Scientist: The target is a bacterial DNA methylase, and the binder is an 89-residue minibinder.

Target sequence: MPRRKIIPYNPALKELARKLRNNATKAERVLWHSLSGKQCFGYDFHRQKPIGNYIVDFFCQELMLAIEVDGVSHNQESVQIKDRQKEEFLNSIGIDVLRFQDSDIYPENRDALRAIEEYVIEFEKINKIDTPPTPSQEGTINFSAKSSNHIKK

Starting binder sequence: MSEEEALFEFAERRMERDLEIAERLLSEGEYELLEKLINKSNKRVLRFVKFYPGEELEEERRAIAKMFVASFGALKSVLEEVLREEASQ

A model of the two together, with the target as the first chain:
Amino acid sequence: MPRRKIIPYNPALKELARKLRNNATKAERVLWHSLSGKQCFGYDFHRQKPIGNYIVDFFCQELMLAIEVDGVSHNQESVQIKDRQKEEFLNSIGIDVLRFQDSDIYPENRDALRAIEEYVIEFEKINKIDTPPTPSQEGTINFSAKSSNHIKK
Amino acid sequence: MSEEEALFEFAERRMERDLEIAERLLSEGEYELLEKLINKSNKRVLRFVKFYPGEELEEERRAIAKMFVASFGALKSVLEEVLREEASQ
Repeated sequence: MPRRKIIPYNPALKELARKLRNNATKAERVLWHSLSGKQCFGYDFHRQKPIGNYIVDFFCQELMLAIEVDGVSHNQESVQIKDRQKEEFLNSIGIDVLRFQDSDIYPENRDALRAIEEYVIEFEKINKIDTPPTPSQEGTINFSAKSSNHIKK
Repeated sequence: MSEEEALFEFAERRMERDLEIAERLLSEGEYELLEKLINKSNKRVLRFVKFYPGEELEEERRAIAKMFVASFGALKSVLEEVLREEASQ
């Protein structure tokens, strides 16, 4: 199995992705607060990630999971067709998509986080990734405490 | 390597990983997870065939997809036989 895989993307999207990260919607900011810094079970999410000819709102490569937050204009048929095309492309290269509306994220709504948690739990069961019992801390003073990655392994 | 070829190779490697995991789940008796993985993998194979237009890769893409359909089909057949045997006990 190849050691590391870089998902190809159109380099012209880098500037747009940077602009989108700097101009996040409220829902995107709220969700990012919960995903950033490996807070989601130690998985490393990135915002506005270019993949192929698309930019996904949030992406974790270890999970092969894209998360999309729909705006208020999502009810338009042309937007729904484009969202379906994007999802079909992502699925075709093995990326699962979770899609949320603002109301799944705020105010004080944890539906999106619960769905992401359920995805992670199923992913870990399929891949046989168990969170071990908290091990004795012998000799690991400075390092299991610094990174949730150590806990996730 | 072109962008299309790189995405094709990436998708193929994902299907290979799915097959390896599916074989492991079968050997470990994880039948519910195996059925879920087979269903997801077949969906991915179908999207793989449909999404990458372009005559230069179409025949190779189809041949690879047929191989994965056959492989997951064989695993599904074995799973169904095992579940029938357990139900008769």

What does the site look like?

Colleague: Target residues I7, P8, M64, F89 and I93 form a hydrophobic patch beside the G94 loop. Acidic E87, E88, D96 and E122 lie nearby, and I126, N127 and K128 extend the site. Two binder helices lie across it. All structures and binding outcomes here are computed, not measured.

Scientist: If the binder mutations L7->R and R17->K were made, would binding suffer?

Colleague: No, it is predicted to hold steady. In the first helix, R7 lies against target P8, F89 and I93 just as leucine does, perhaps using the hydrocarbon part of its side chain. K17 only grazes target N127, losing arginine's hydrogen bond. The starting design remains the baseline.

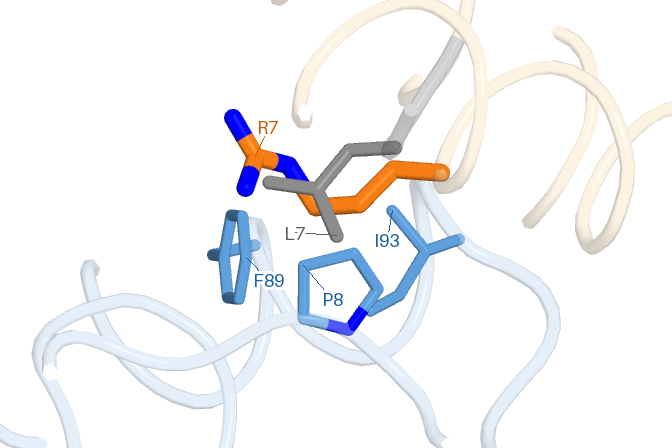
Binder L7->R beside target P8, F89 and I93, with the old side chain gray, the new one orange and target residues blue. The close-ups each come from a single predicted structure, whose polar contacts are dashed; the text counts only contacts that most of the models share.

Scientist: Are F10->E and K36->R together expected to be affinity-enhancing or affinity-reducing?

Colleague: Expected to be reducing. In the baseline, binder F10 rests on target K5, I7 and M64, while K36, in the second helix, forms a salt bridge with target E122. The mutant cannot be placed reliably, so its contacts are unknown. A charge on the hydrophobic patch is a plausible cause, but this trial cannot separate the mutations. Neither is kept.

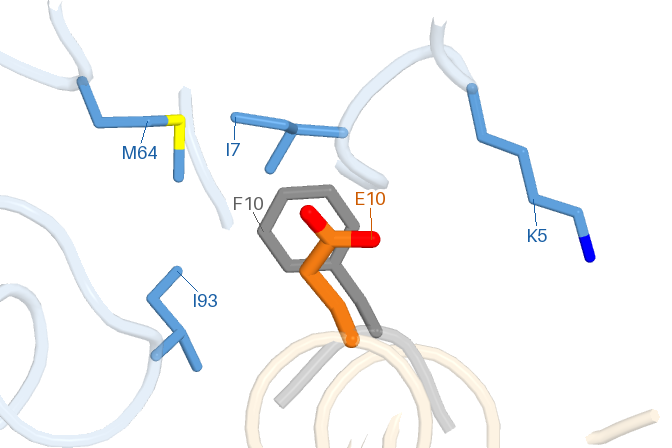
Binder F10->E with target K5, I7, M64 and I93.

Scientist: Is the pair A6->Q and F10->M favourable or unfavourable for binding?

Colleague: Favourable, by prediction. Q6 keeps alanine's contact with target P8. M10 retains target I7 but exchanges K5 and M64 for I93, and binder E3 now reaches target P8. Flexible, nonpolar methionine may settle between the isoleucines better than a rigid ring, though either mutation could supply the gain. Both enter the baseline.

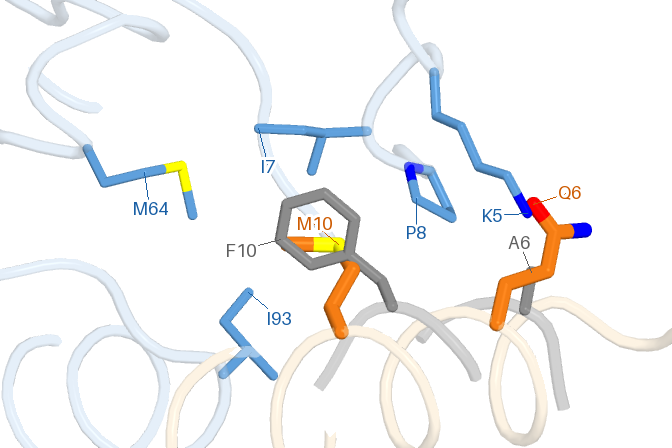
Binder F10->M and A6->Q with target K5, I7, P8, M64 and I93.

Scientist: Would A11->G be considered an affinity-maturing change?

Colleague: Yes, it is predicted to mature affinity. Alanine only brushes target S92 and I93, and glycine brushes those plus G94, while binder K40 loses its salt bridge to target D96. These contacts don't explain the gain. Glycine usually costs helix stability, but removing the methyl group may let this helix sit closer. G11 is carried forward.

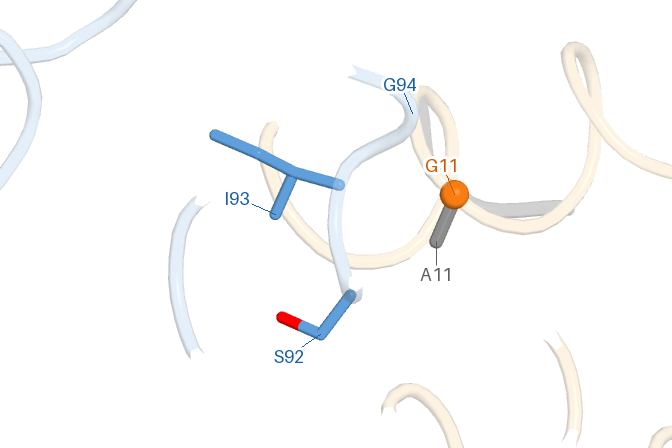
Binder A11->G with target S92, I93 and G94.

Scientist: Would binding suffer with L7->I and R14->G?

Colleague: Yes, the predicted loss is large. The new isoleucine keeps target P8 and F89 but misses I93. Binder R14 lies against target G94, hydrogen-bonds to its backbone and forms a salt bridge with D96, whereas glycine makes no lasting contact. Losing that arginine looks costly, although the isoleucine may contribute. The baseline stands.

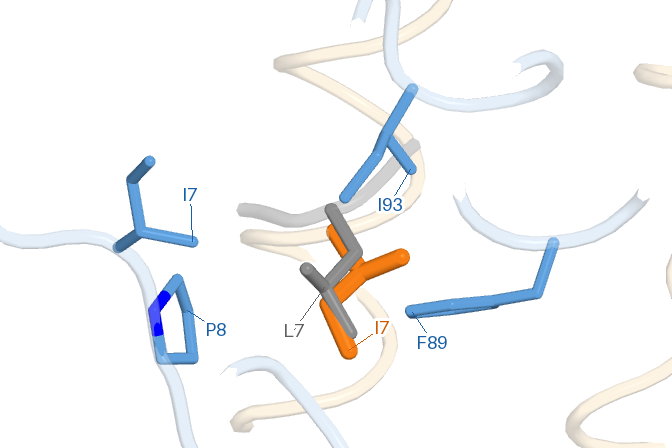
Binder L7->I with target I7, P8, F89 and I93.

Scientist: Should we expect M10->Q to enhance or reduce affinity?

Colleague: It is expected to reduce it sharply. Methionine sits against target I7 and I93, while glutamine touches M64 and I93, leaving I7. The two side chains are similar in length, so the likely problem is a polar amide among hydrophobic groups that cannot satisfy its hydrogen bonds. M10 stays.

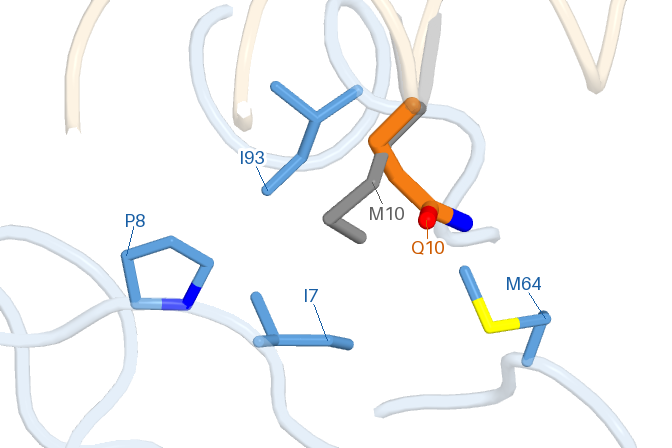
Binder M10->Q with target I7, P8, M64 and I93.

Scientist: State whether R17->K alone is favourable or unfavourable.

Colleague: Neither; it looks neutral in the prediction. Here the baseline arginine only skims target N127, and lysine hydrogen-bonds to it. That reverses their roles in the first trial, again without an effect, which suggests this bond counts for little. The baseline keeps R17.

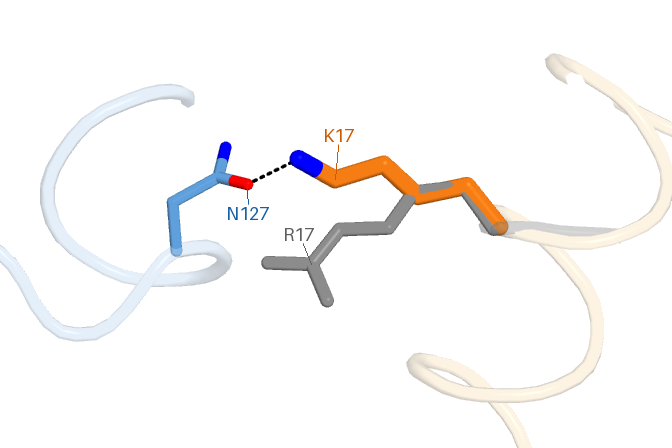
Binder R17->K beside target N127.

Scientist: Does L7->E count as affinity-maturing?

Colleague: No, it erodes predicted affinity. Glutamate still touches target F89 and I93 but loses P8. A new salt bridge from binder R47 to target E87 does not compensate. Arginine at position 7 preserves all three contacts, so the trouble may be a shorter side chain holding its charge close to the hydrophobic patch. L7 stays.

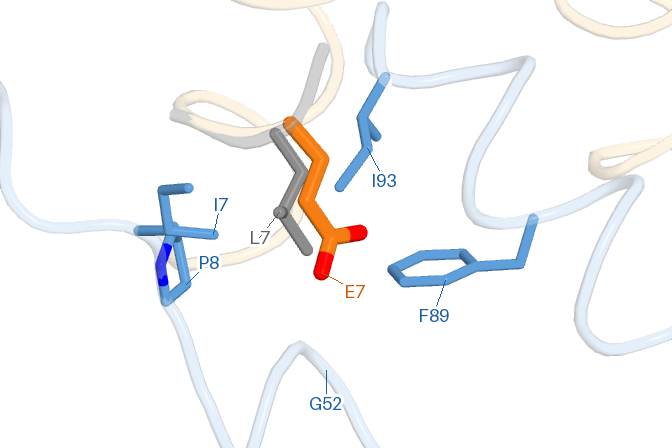
Binder L7->E with target P8, F89, I93 and their neighbours.

Scientist: If R14->N were made, would binding suffer?

Colleague: Yes, it is predicted to suffer. Asparagine still rests on target G94, but both the backbone hydrogen bond and the salt bridge to D96 disappear. Binder K40 picks up D96 without rescuing the result. Together with the glycine trial, this suggests that position 14 needs arginine's reach and positive charge. R14 remains.

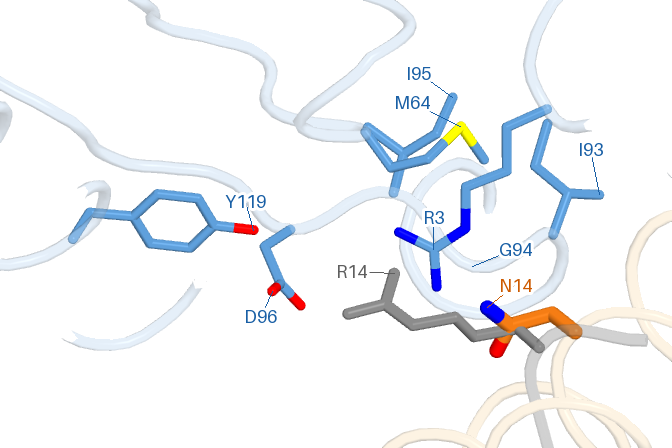
Binder R14->N with target G94, D96 and surrounding residues.

Scientist: Is R47->A expected to be enhancing or reducing?

Colleague: Expected to be enhancing. In the second helix, arginine lies against target E88, N91 and S92 and hydrogen-bonds to N91. Alanine gives up the bond but still touches all three, and binder K43 gains a salt bridge to target E87. A small side chain may let the helices nest more closely. A47 joins the baseline.

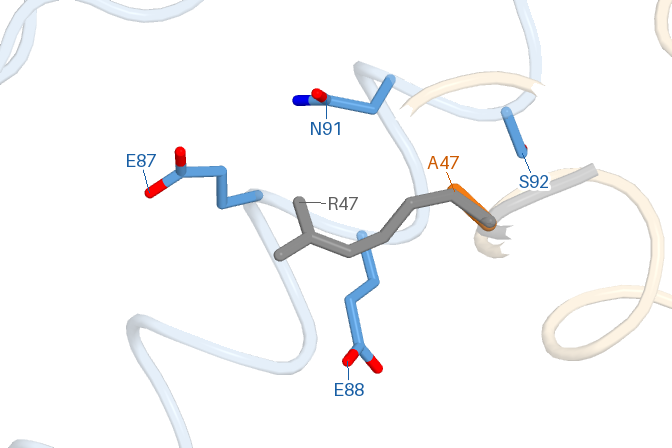
Binder R47->A with target E87, E88, N91 and S92.

Scientist: Are K36->R and A47->E, taken together, favourable or unfavourable?

Colleague: Unfavourable, as modelled. R36 forms a salt bridge with target E122, which the baseline lysine hardly reaches. E47 keeps alanine's three contacts but brings a negative charge close to target E88. Repulsion there may outweigh the new bridge, though the effects aren't separated. Both mutations are dropped.

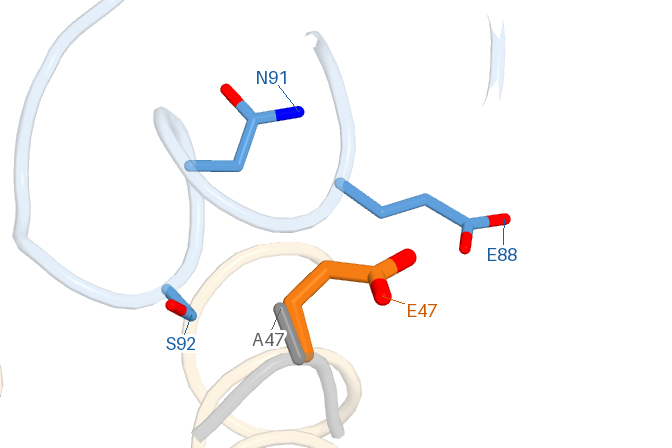
Binder A47->E with target E88, N91 and S92.

Scientist: Would A47->Y mature affinity?

Colleague: No, computed affinity falls. Tyrosine touches the same target E88, N91 and S92, so the contacts alone offer no explanation. Still, designs with arginine, glutamate or tyrosine here all trail their alanine counterpart, which suggests that space is limited. A47 stays.

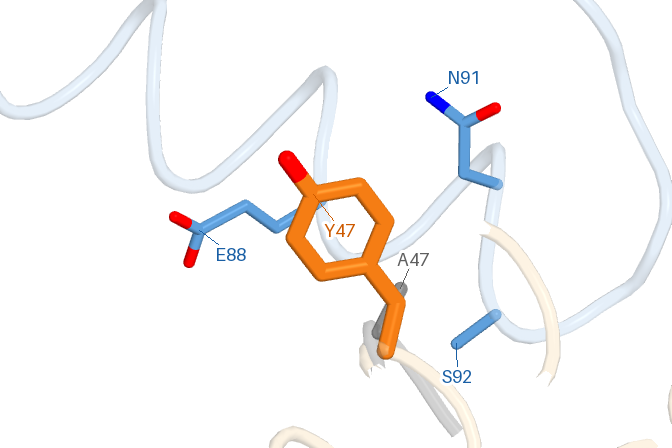
Binder A47->Y with target E88, N91 and S92.

Scientist: Would I21->L make binding suffer?

Colleague: No, it is expected to hold steady. Further along the first helix, isoleucine rests on target I126. Leucine keeps that contact and adds N127, while binder K36 bridges to target E122. Either aliphatic side chain seems able to cover I126, and the additions bring no clear benefit. The baseline is unchanged.

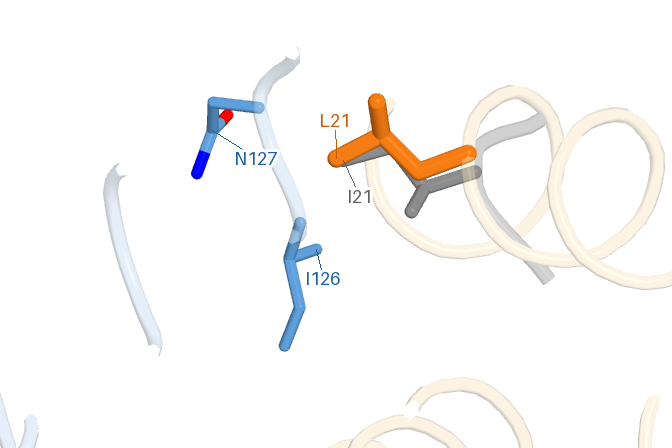
Binder I21->L with target I126 and N127.

Scientist: Do K40->I and F51->H together enhance or reduce affinity?

Colleague: They are expected to reduce it. Binder K40 forms a salt bridge with target E122, whereas isoleucine merely grazes D96. H51 retains phenylalanine's contact with target F89 and adds S92, but it is a more polar partner for that ring. Either change could account for the loss, even with binder K36 taking over E122. Neither is kept.

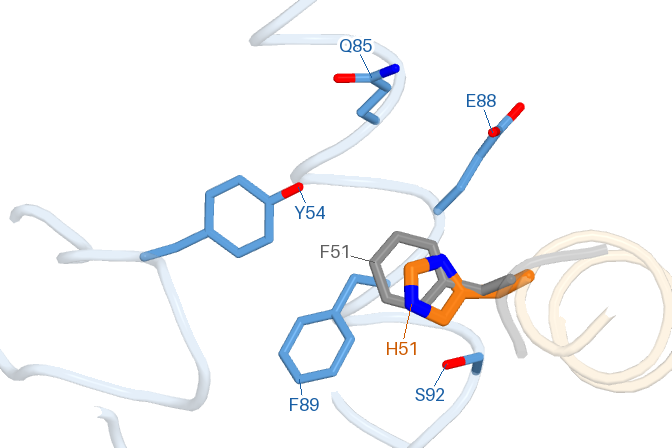
Binder F51->H with target E88, F89, S92 and their neighbours.

Scientist: State whether G11->V with R17->Q is favourable or unfavourable.

Colleague: Strongly unfavourable, by prediction. Valine presses on target I93, which glycine only brushes. Q17 loses the hydrogen bond that R17 makes to target N127 in this baseline. Binder R14 also loses its packing against target G94 and its bridge to D96. Since glycine outperforms even alanine, branched valine may wedge the helix away, but glutamine's share is unknown. The baseline stands.

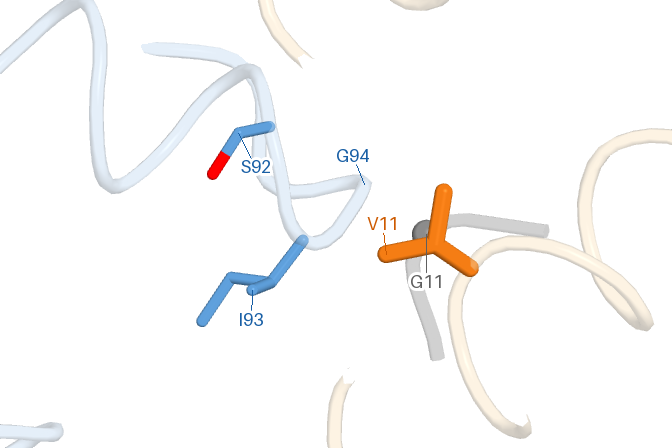
Binder G11->V with target S92, I93 and G94.

Scientist: Would M10->G be an affinity-maturing change?

Colleague: No, it erodes predicted affinity severely. Methionine's packing against target I7 and I93 shrinks to a faint touch on I93. Glycine probably leaves the hydrophobic patch uncovered, and a second consecutive glycine may loosen the helix. M10 stays.

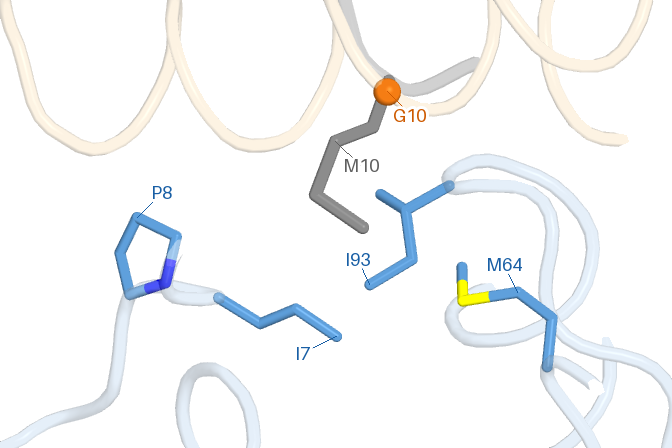
Binder M10->G with target I7, P8, M64 and I93.

Scientist: That is the last trial. Which design comes out best?

Colleague: The one carrying A6->Q, F10->M, A11->G and R47->A. Its predicted binding is far better than the starting design's, and its interface is modelled with confidence.

Final sequence: MSEEEQLFEMGERRMERDLEIAERLLSEGEYELLEKLINKSNKRVLAFVKFYPGEELEEERRAIAKMFVASFGALKSVLEEVLREEASQ

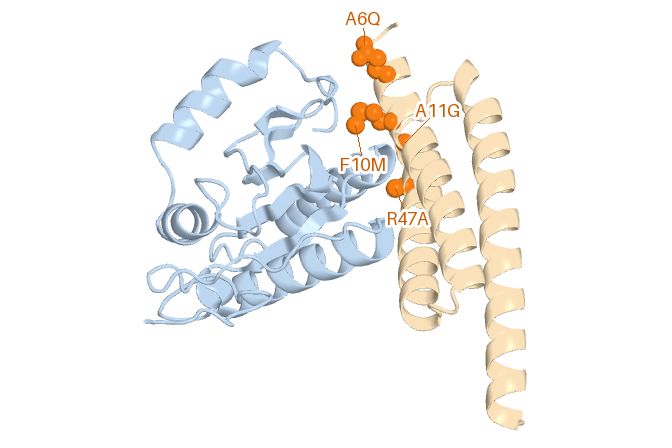
The final complex, with the target pale blue, the binder pale orange and side chains that differ from the start as orange spheres.

Scientist: So what does this target want from a binder?

Colleague: The predictions favour hydrophobic cover from the first helix, with methionine at binder position 10 against target I7 and I93, and leucine at 7 against P8, F89 and I93. Arginine seems tolerated at 7. They also favour arginine at 14, reaching the target's G94 backbone and D96, and very small residues where the binder approaches target S92: glycine at 11 and alanine at 47.

Positions 17 and 21 look more forgiving, accepting arginine or lysine and isoleucine or leucine, respectively. Binder K40 against target E122 and F51 against target F89 seem worth keeping, though they are only tested together.

The predictions argue against glutamine or glycine at 10, glutamate at 7, a shortened side chain at 14, and bulk at 47 or, probably, 11. An extra hydrogen bond or salt bridge does not reliably help, so the hydrophobic fit and the R14 contacts come first.